# Shaping a nanobody against a cation:proton antiporter regulatory subunit

An isoleucine on a β-strand sits at the heart of this site, where the starting nanobody reaches it with both framework and loop residues. The target is a cation:proton antiporter regulatory subunit from Bacillaceae, or possibly one domain of it. All structures and outcomes here are computed predictions, untested by experiment.

Target sequence: MAFSDLIIEGCKVEKGAKSIGRTLGELAVRQNYDVTVIAIIKHNQDKLLNPGADALIEENDTLVLSGERNHLKKLSHQFL

Starting nanobody: EVQLVESGGGLVQAGGSLRLSCAASGSIFDILLMGWYRQAPGKQRVVVASILSNGVTYYSNSVKGRFTISRDNAKNTVYLQMNSLKPEDTAVYYCWLIDDDVKFYWGQGTQVTVSS

Predicted complex (target, then binder):
């Protein structure tokens, strides 16, 4: 089906998010949500570009995400 | 203030090629990501291609193998080479960029029309 309306959004990892302390690989973001993590802006403003599975998610990081709008909403609701 | 200047749009026959350019100017900040959206009449704006500051690229499935995005970091310029154009590629193409604060900037768009 060719209904992909891909968008790009920045999503902040808020206090209490279930993703805190886990890696991208542990969340399997691409496999479970069909979402690409383009970059992580760390809480200290360091940038991880095209991060790998070992990239750690921490409180106040901003994930730069690409995917269908509904997939981004599902990921954000569950983990961010 | 950041300004995005697009060029290269126009009318082309199906199977033809166009090259779009977009230069960012003004109060230039560190640029995280640059890319192109397109919007066909009556449809939502969708991502076509994007390129990270380190050169990693992303493409929508509808353009993979036909379109190539590239950037010249020294000029803060992004390019979109569009080959094997199809009537369904007809749209207004918008250049955009995202700075390190994840703030979005958009150009005014350039029309691409592909006739059969």
């Amino acid at each position: 089906m060719a209904f992909s309306d891909l968008i790009i959004e920045g999503c902040k990892v808020e206090k209490g998010a279930k993703s805190i302390g886990r890696t991208l690989g542990e969340l399997a973001v691409r496999q479970n949500y069909d979402v690409t993590v383009i970059a992580i802006i760390k809480h200290n403003q360091d940038k991880l570009l095209n991060p790998g599975a070992d990239a750690l998610i921490e409180e106040n990081d901003t994930l730069v995400l690409s995917g269908e709008r509904n997939h981004l909403k599902k990921l954000s609701h569950q983990f961010l | 203030e950041v300004q995005l200047v697009e060029s290269g749009g126009g009318l082309v026959q199906a199977g033809g090629s166009l090259r779009l350019s977009c230069a960012a100017s003004g109060s230039i900040f560190d640029i995280l990501l640059m890319g192109w959206y397109r919007q066909a009449p009556g449809k939502q704006r969708v991502v076509v291609a994007s390129i990270l500051s380190n050169g990693v690229t992303y493409y929508s499935n509808s353009v993979k193998g036909r379109f190539t995005i590239s950037r010249d970091n020294a000029k803060n310029t992004v390019y979109l080479q569009m080959n094997s154009l199809k009537p369904e590629d007809t749209a207004v193409y918008y250049c955009w960029l995202i700075d390190d604060d994840v703030k979005f900037y958009w150009g005014q768009g350039t029309q691409v029309t592909v006739s059969s």

Residues are numbered sequentially along each chain, not by an antibody scheme, and that isoleucine is the target's Ile8. Every mutation is made in the binder, on the best design so far, called the current lead.

## Trial 1: L33Q and F104S

Q: Leu33 in CDR1 rests on target Ile8 and Ile38, and Phe104 in CDR3 also meets Ile8. What happens when both turn polar?

A: The pair is computed to be strongly unfavorable, with no reliable binding pose. Lost nonpolar cover for Ile8 is a plausible cause, but the two effects are not separated.

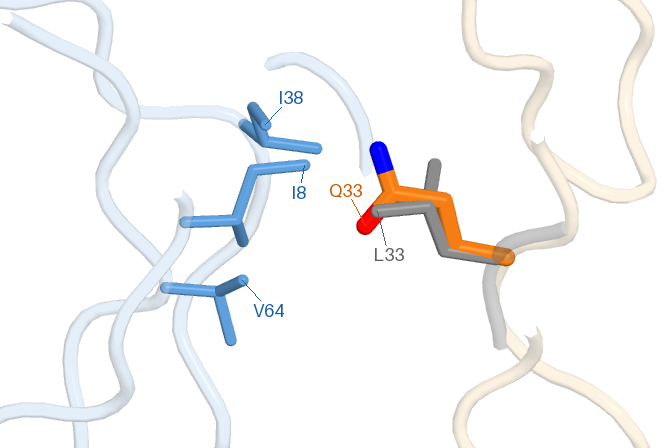
L33Q overlaid on the earlier pose by target Ile8, Ile38 and Val64, with the old side chain gray, the new orange and target residues blue. Throughout, dashed lines are the polar contacts of just the one model drawn; some don't hold up in repeat predictions, and the text doesn't count them.

## Trial 2: L52W

Q: Leu52 in CDR2 nestles among target Ile38, Leu49 and Asn50. How does tryptophan fare there?

A: It is computed to be highly unfavorable. The nanobody cannot be placed confidently, perhaps because the indole ring is too large for the space.

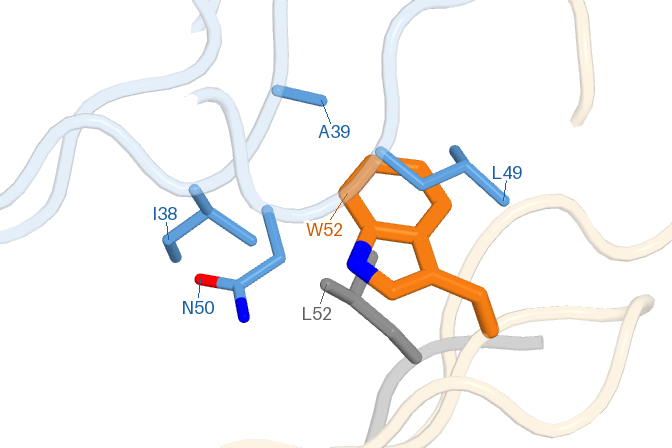
L52W beside target Ile38, Ala39, Leu49 and Asn50.

## Trial 3: L52T and I98L

Q: What if that same Leu52 becomes threonine while CDR3's Ile98, which grazes target Ile8, becomes leucine?

A: Together they are computed to be very unfavorable, and the pose is uncertain. Threonine may be too short and polar for this patch, although I98L could contribute.

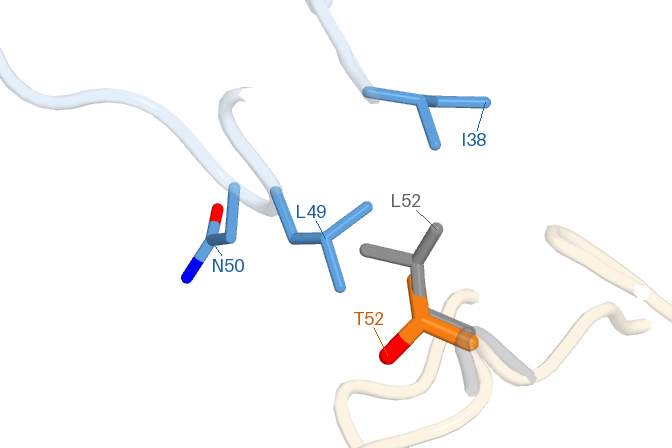
L52T overlaid on the earlier pose near target Ile38, Leu49 and Asn50.

## Trial 4: Y58R

Q: Tyr58 in CDR2 lies against target Ile38 and hydrogen-bonds to Asn50. What does arginine do?

A: The computed effect is about neutral, so tyrosine stays. Arg58 keeps both interactions and adds target Thr36. Elsewhere, binder Gln44 meets target Asp5, but binder Phe104 leaves Ile8 and binder Arg45 nears the like-charged target Arg69. Gains and losses may cancel.

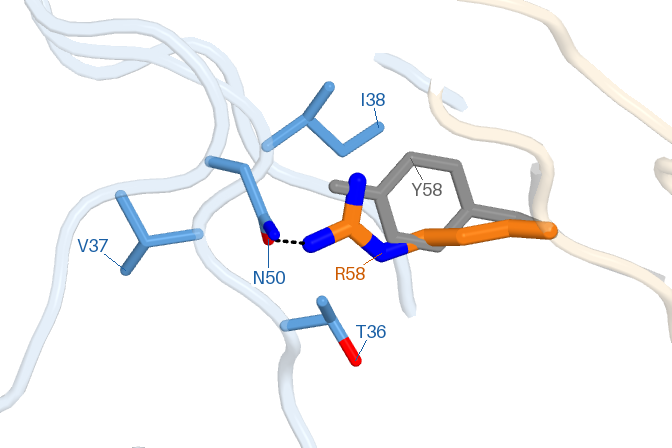
Y58R with target Thr36, Val37, Ile38 and Asn50.

## Trial 5: I98M

Q: Ile98 in CDR3 only brushes target Ile8. What follows from making it methionine?

A: This mutation is computed to be strongly favorable and enters the current lead. Met98 settles against target Val64, while binder Leu32 loses its contact with target Ala39. The longer, unbranched chain probably reaches nonpolar surface that isoleucine cannot.

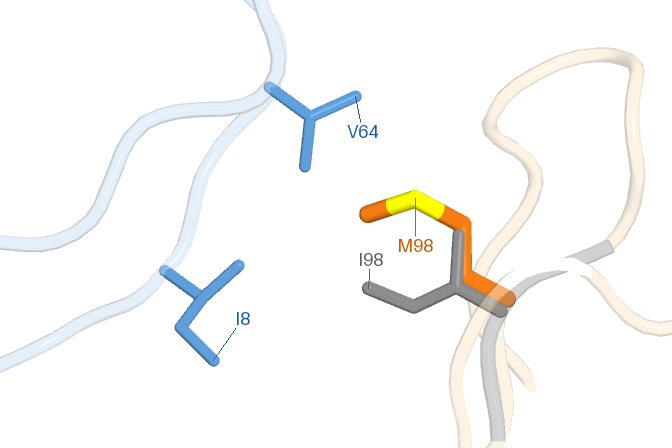
I98M with target Ile8 and Val64.

## Trial 6: L52R and N54D

Q: In CDR2, Leu52 contacts target Ile38, Leu49 and Asn50, and the binder's Asn54 leans on Leu49. What if both carry a charge?

A: The result is computed to be sharply unfavorable, without a dependable pose. Placing charges against nonpolar side chains likely costs them their hydration, though either mutation could be responsible.

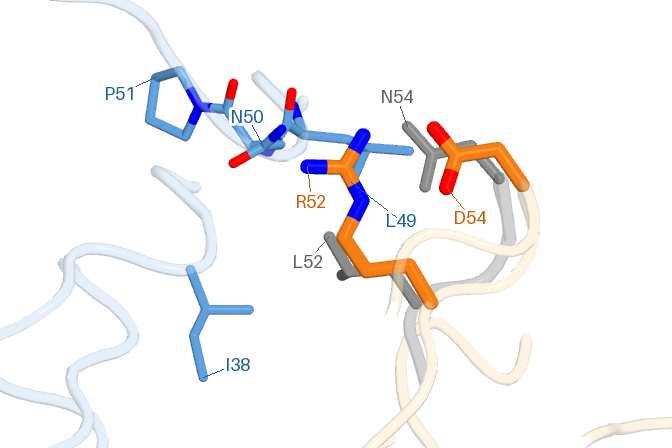
L52R and N54D overlaid on the earlier pose by target Ile38, Leu49, Asn50 and Pro51.

## Trial 7: L33F and N54R

Q: Leu33 covers target Ile8 and Ile38, and Asn54 touches target Leu49. How do phenylalanine and arginine compare?

A: They are computed to be very unfavorable as a pair. No clear pose emerges, which could reflect crowding by the ring, a charge beside Leu49, or both.

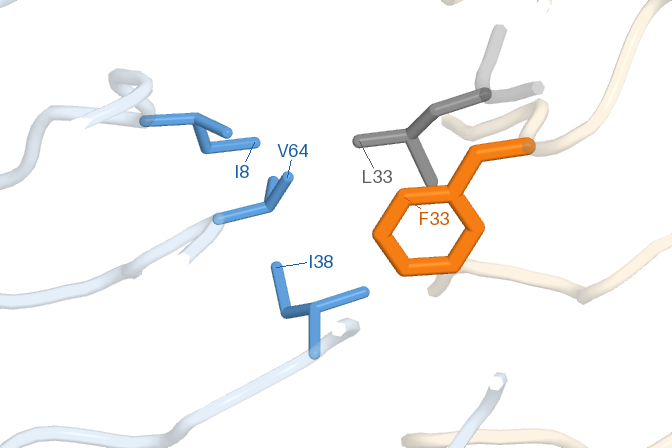
L33F near target Ile8, Ile38 and Val64.

## Trial 8: D101Y

Q: Asp101 in CDR3 hardly reaches target Gln45. What comes of a tyrosine here?

A: Essentially no change is computed, and the current lead stands. Tyr101 lies against Gln45, and binder Asp100 gains a backbone hydrogen bond to the same residue. These contacts may be too peripheral to count for much.

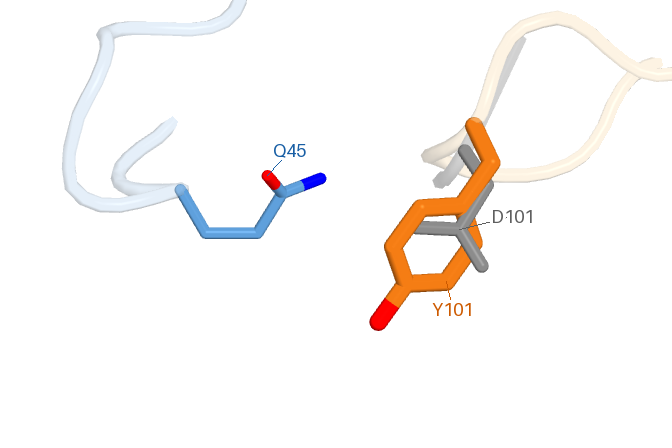
D101Y beside target Gln45.

## Trial 9: L52F

Q: What if Leu52, set against target Ile38, Leu49 and Asn50, becomes phenylalanine?

A: The swap is computed to be strongly unfavorable and leaves the pose unresolved. Since phenylalanine is also nonpolar, the position seems to depend on leucine's size and shape.

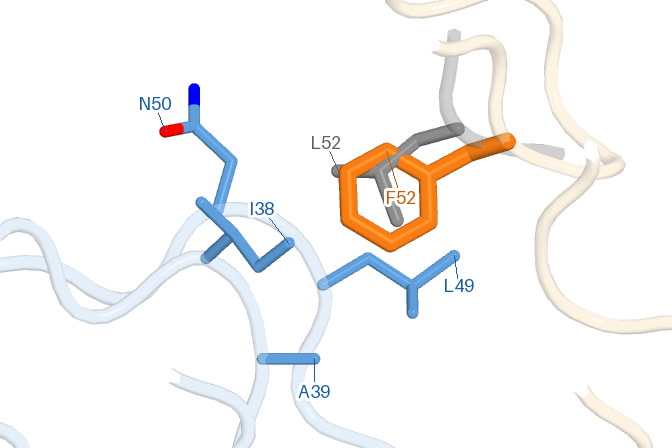
L52F among target Ile38, Ala39, Leu49 and Asn50.

## Trial 10: V102Y

Q: In the current lead, Val102 of CDR3 lightly touches target Gly10, Ile41 and Thr62. What is the effect of tyrosine?

A: Tyrosine is computed to be highly unfavorable, with no trustworthy placement of the binder. Light contact need not mean spare room, and the ring may collide with the target's strands.

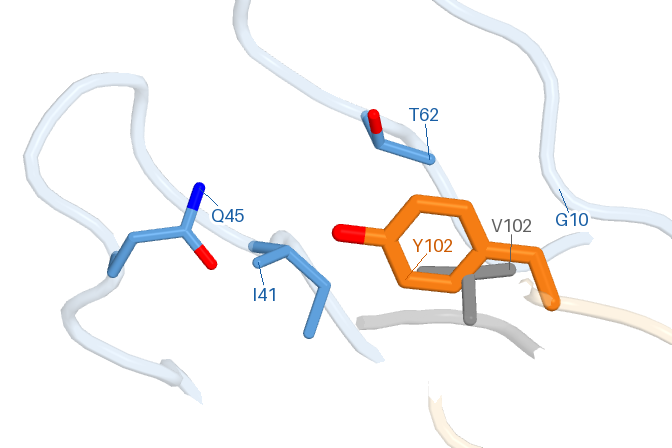
V102Y with target Gly10, Ile41, Gln45 and Thr62.

## Trial 11: V102H

Q: How does histidine do in place of Val102, at the fringe of target Gly10, Ile41 and Thr62?

A: It too is computed to be very unfavorable. The pose is again uncertain, suggesting that even a smaller ring suits this spot less than compact valine.

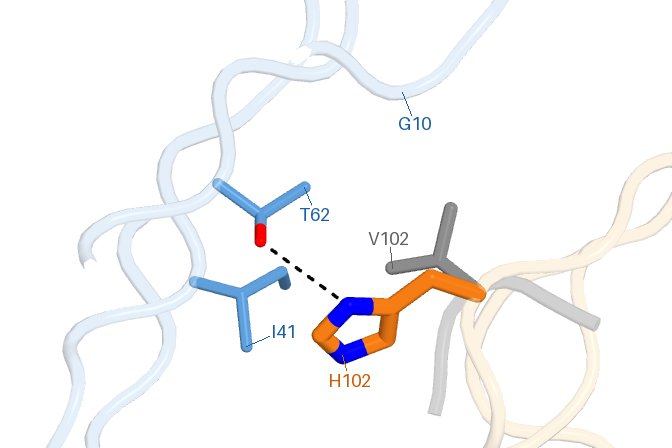
V102H with target Gly10, Ile41 and Thr62.

## Trial 12: L33A

Q: Leu33 spans target Ile8 and Ile38. What happens when it is shortened to alanine?

A: A large unfavorable effect is computed, and no convincing pose remains. A lone methyl group presumably cannot bridge the two isoleucines.

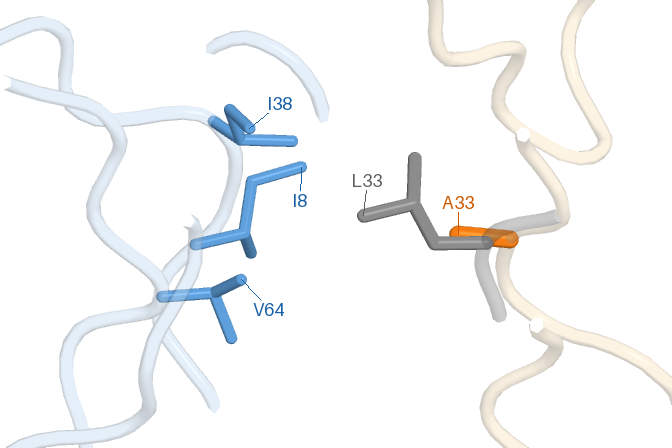
L33A overlaid on the earlier pose near target Ile8, Ile38 and Val64.

## Trial 13: L32P and L33F

Q: In CDR1, Leu32 now rests on target Ile41, and Leu33 on target Ile8 and Ile38. What do proline and phenylalanine bring?

A: This combination is computed to be strongly unfavorable and gives no settled pose. Proline may distort the loop, or the ring may crowd the isoleucines, but neither is tested alone.

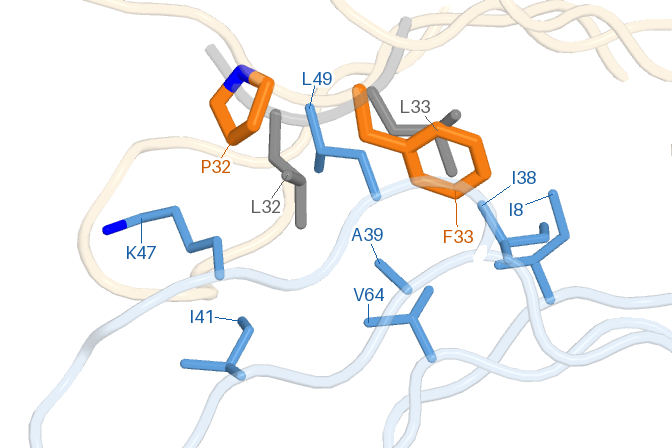
L32P and L33F overlaid on the earlier pose by target residues including Ile8, Ile38, Ala39 and Ile41.

## Trial 14: F29S and D101Y

Q: Phe29 in CDR1 has no consistent target contact, and Asp101 skims target Gln45. What if they become serine and tyrosine?

A: The pair is computed to be favorable, and both join the current lead. Tyr101 meets Gln45, binder Asp100 forms its backbone hydrogen bond there, and Ser29 makes no steady contact. D101Y alone is neutral, so F29S appears to matter, by itself or in combination. The contacts do not explain why.

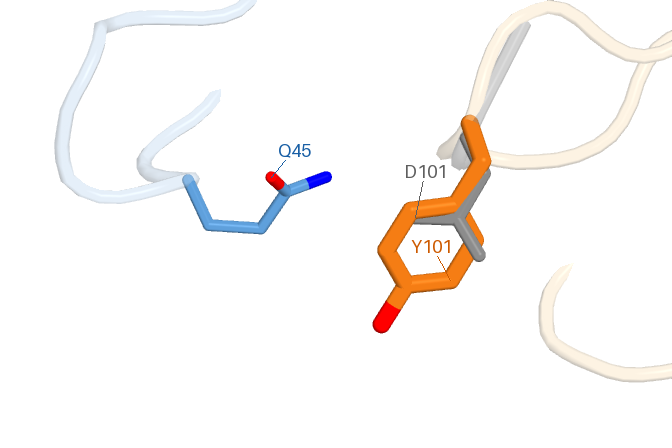
D101Y next to target Gln45.

## Trial 15: N54D and V102Y

Q: Asn54 sits against target Leu49, while Val102 grazes target Gly10, Ile41, Thr62 and Val64. How do aspartate and tyrosine fare together?

A: They are computed to be highly unfavorable, with no reliable pose. V102Y alone has a similar effect on an earlier lead, so it may suffice here, and the role of N54D stays open.

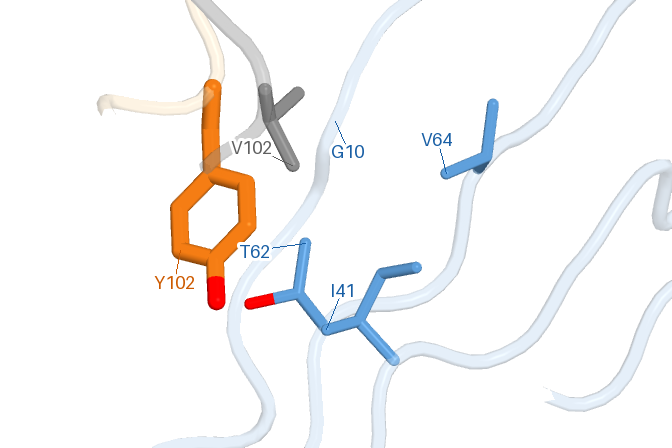
V102Y near target Gly10, Ile41, Thr62 and Val64.

## Trial 16: S50E

Q: The binder's Ser50, in CDR2, makes faint contact with target Ile8 and Ile38. What does glutamate do there?

A: Glutamate is computed to be strongly unfavorable. The complex is no longer predicted confidently, probably because a longer, charged side chain would be buried against the isoleucines.

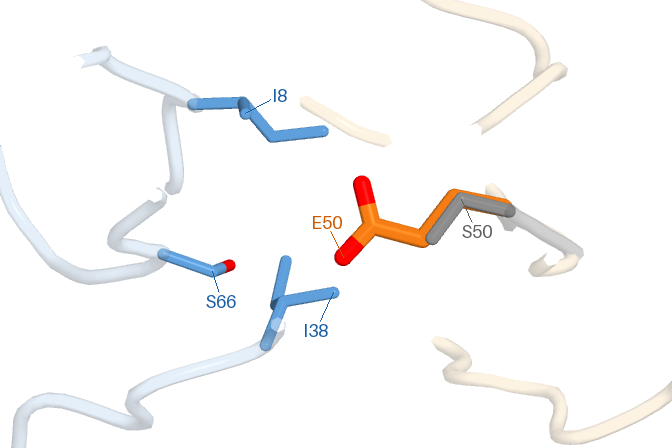
S50E with target Ile8, Ile38 and Ser66.

## Trial 17: F104Q

Q: Phe104 in CDR3 presses on target Ile8. What happens with glutamine?

A: The mutation is computed to be favorable and is carried into the current lead. Gln104 only brushes Ile8, binder Leu32 loses target Ile41, and binder Val47 loses target Ile7. These losses do not explain the gain, though a polar residue may suit this spot if others cover Ile8 well enough.

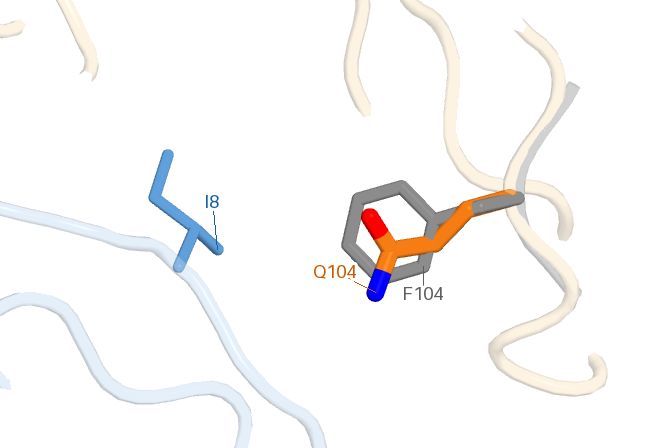
F104Q beside target Ile8.

## Trial 18: L33N

Q: Leu33 still lies across target Ile8 and Ile38. How does asparagine, similar in shape but polar, compare?

A: Asparagine is computed to be unfavorable, so leucine stays. Asn33 scarcely reaches either isoleucine, although binder Val47 regains target Ile7 and Met98 picks up target Glu9. The lost nonpolar packing apparently outweighs those additions.

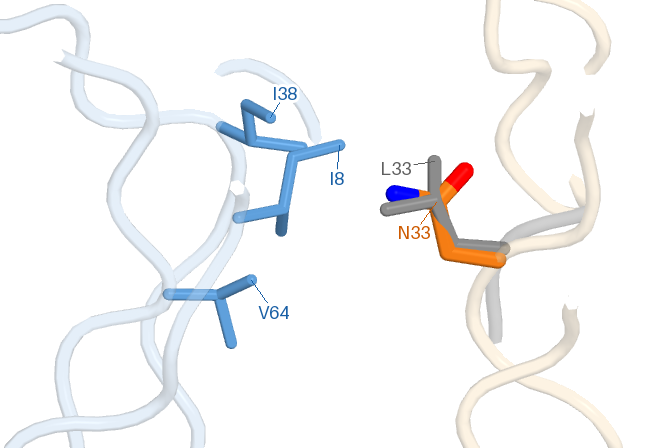
L33N with target Ile8, Ile38 and Val64.

## Trial 19: Y101R

Q: Tyr101 in CDR3 leans on target Gln45. What if it becomes arginine?

A: The change is computed to be roughly neutral and is not kept. Arg101 has no stable target contact, and binder Asp100 loses its backbone hydrogen bond to Gln45, while Met98 gains target Glu9. The Gln45 contacts again seem to count for little.

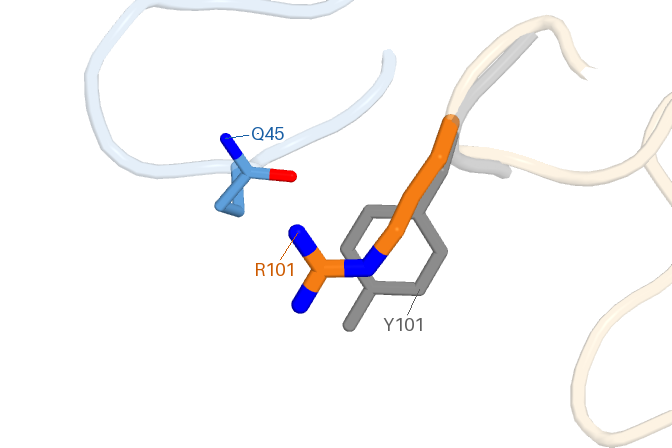
Y101R near target Gln45.

## The resulting design: F29S, I98M, D101Y and F104Q

The best design overall comes from trial 17. Its mutations together are computed to be strongly favorable relative to the start, and its interface is predicted with confidence.

Final nanobody: EVQLVESGGGLVQAGGSLRLSCAASGSISDILLMGWYRQAPGKQRVVVASILSNGVTYYSNSVKGRFTISRDNAKNTVYLQMNSLKPEDTAVYYCWLMDDYVKQYWGQGTQVTVSS

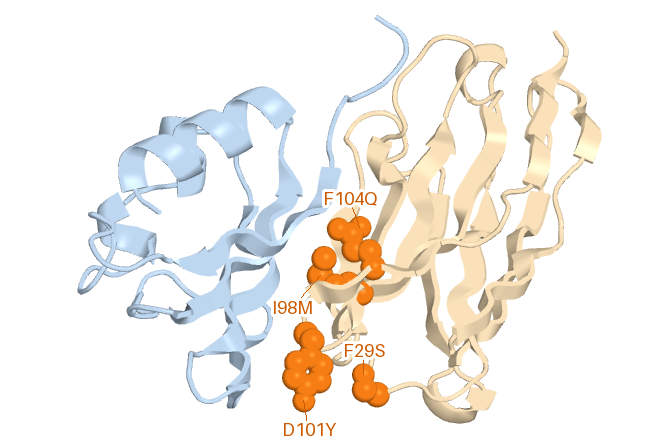
The whole final complex, with the target pale blue, the binder pale orange and side chains that differ from the start as orange spheres.

## What this target wants from a binder

The predictions favor closely fitted aliphatic side chains over the target's nonpolar strands. These are Leu33 on target Ile8 and Ile38, Leu52 on target Ile38 and Leu49, Met98 on target Val64, and a compact Val102 by target Gly10 and Thr62.

Several residues that are never mutated also support the modelled interface. Binder Val47 pairs backbone to backbone with target Leu6, Trp96 rests on target Ile8, and Tyr37 hydrogen-bonds to that isoleucine's backbone. Binder Gln44 and Arg45 hydrogen-bond with target Arg69, and Asp100 forms a salt bridge with target Lys47.

There is more freedom at binder position 58, where tyrosine and arginine fare alike, and at 101, which accepts aspartate, tyrosine or arginine. Glutamine is favored over phenylalanine at 104, as is serine at 29 alongside Tyr101.

The predictions argue against rings at 52 and 102, a very small or polar residue at 33, and glutamate at 50. Across this site they favor a close match of shape and polarity over added bulk or extra contacts.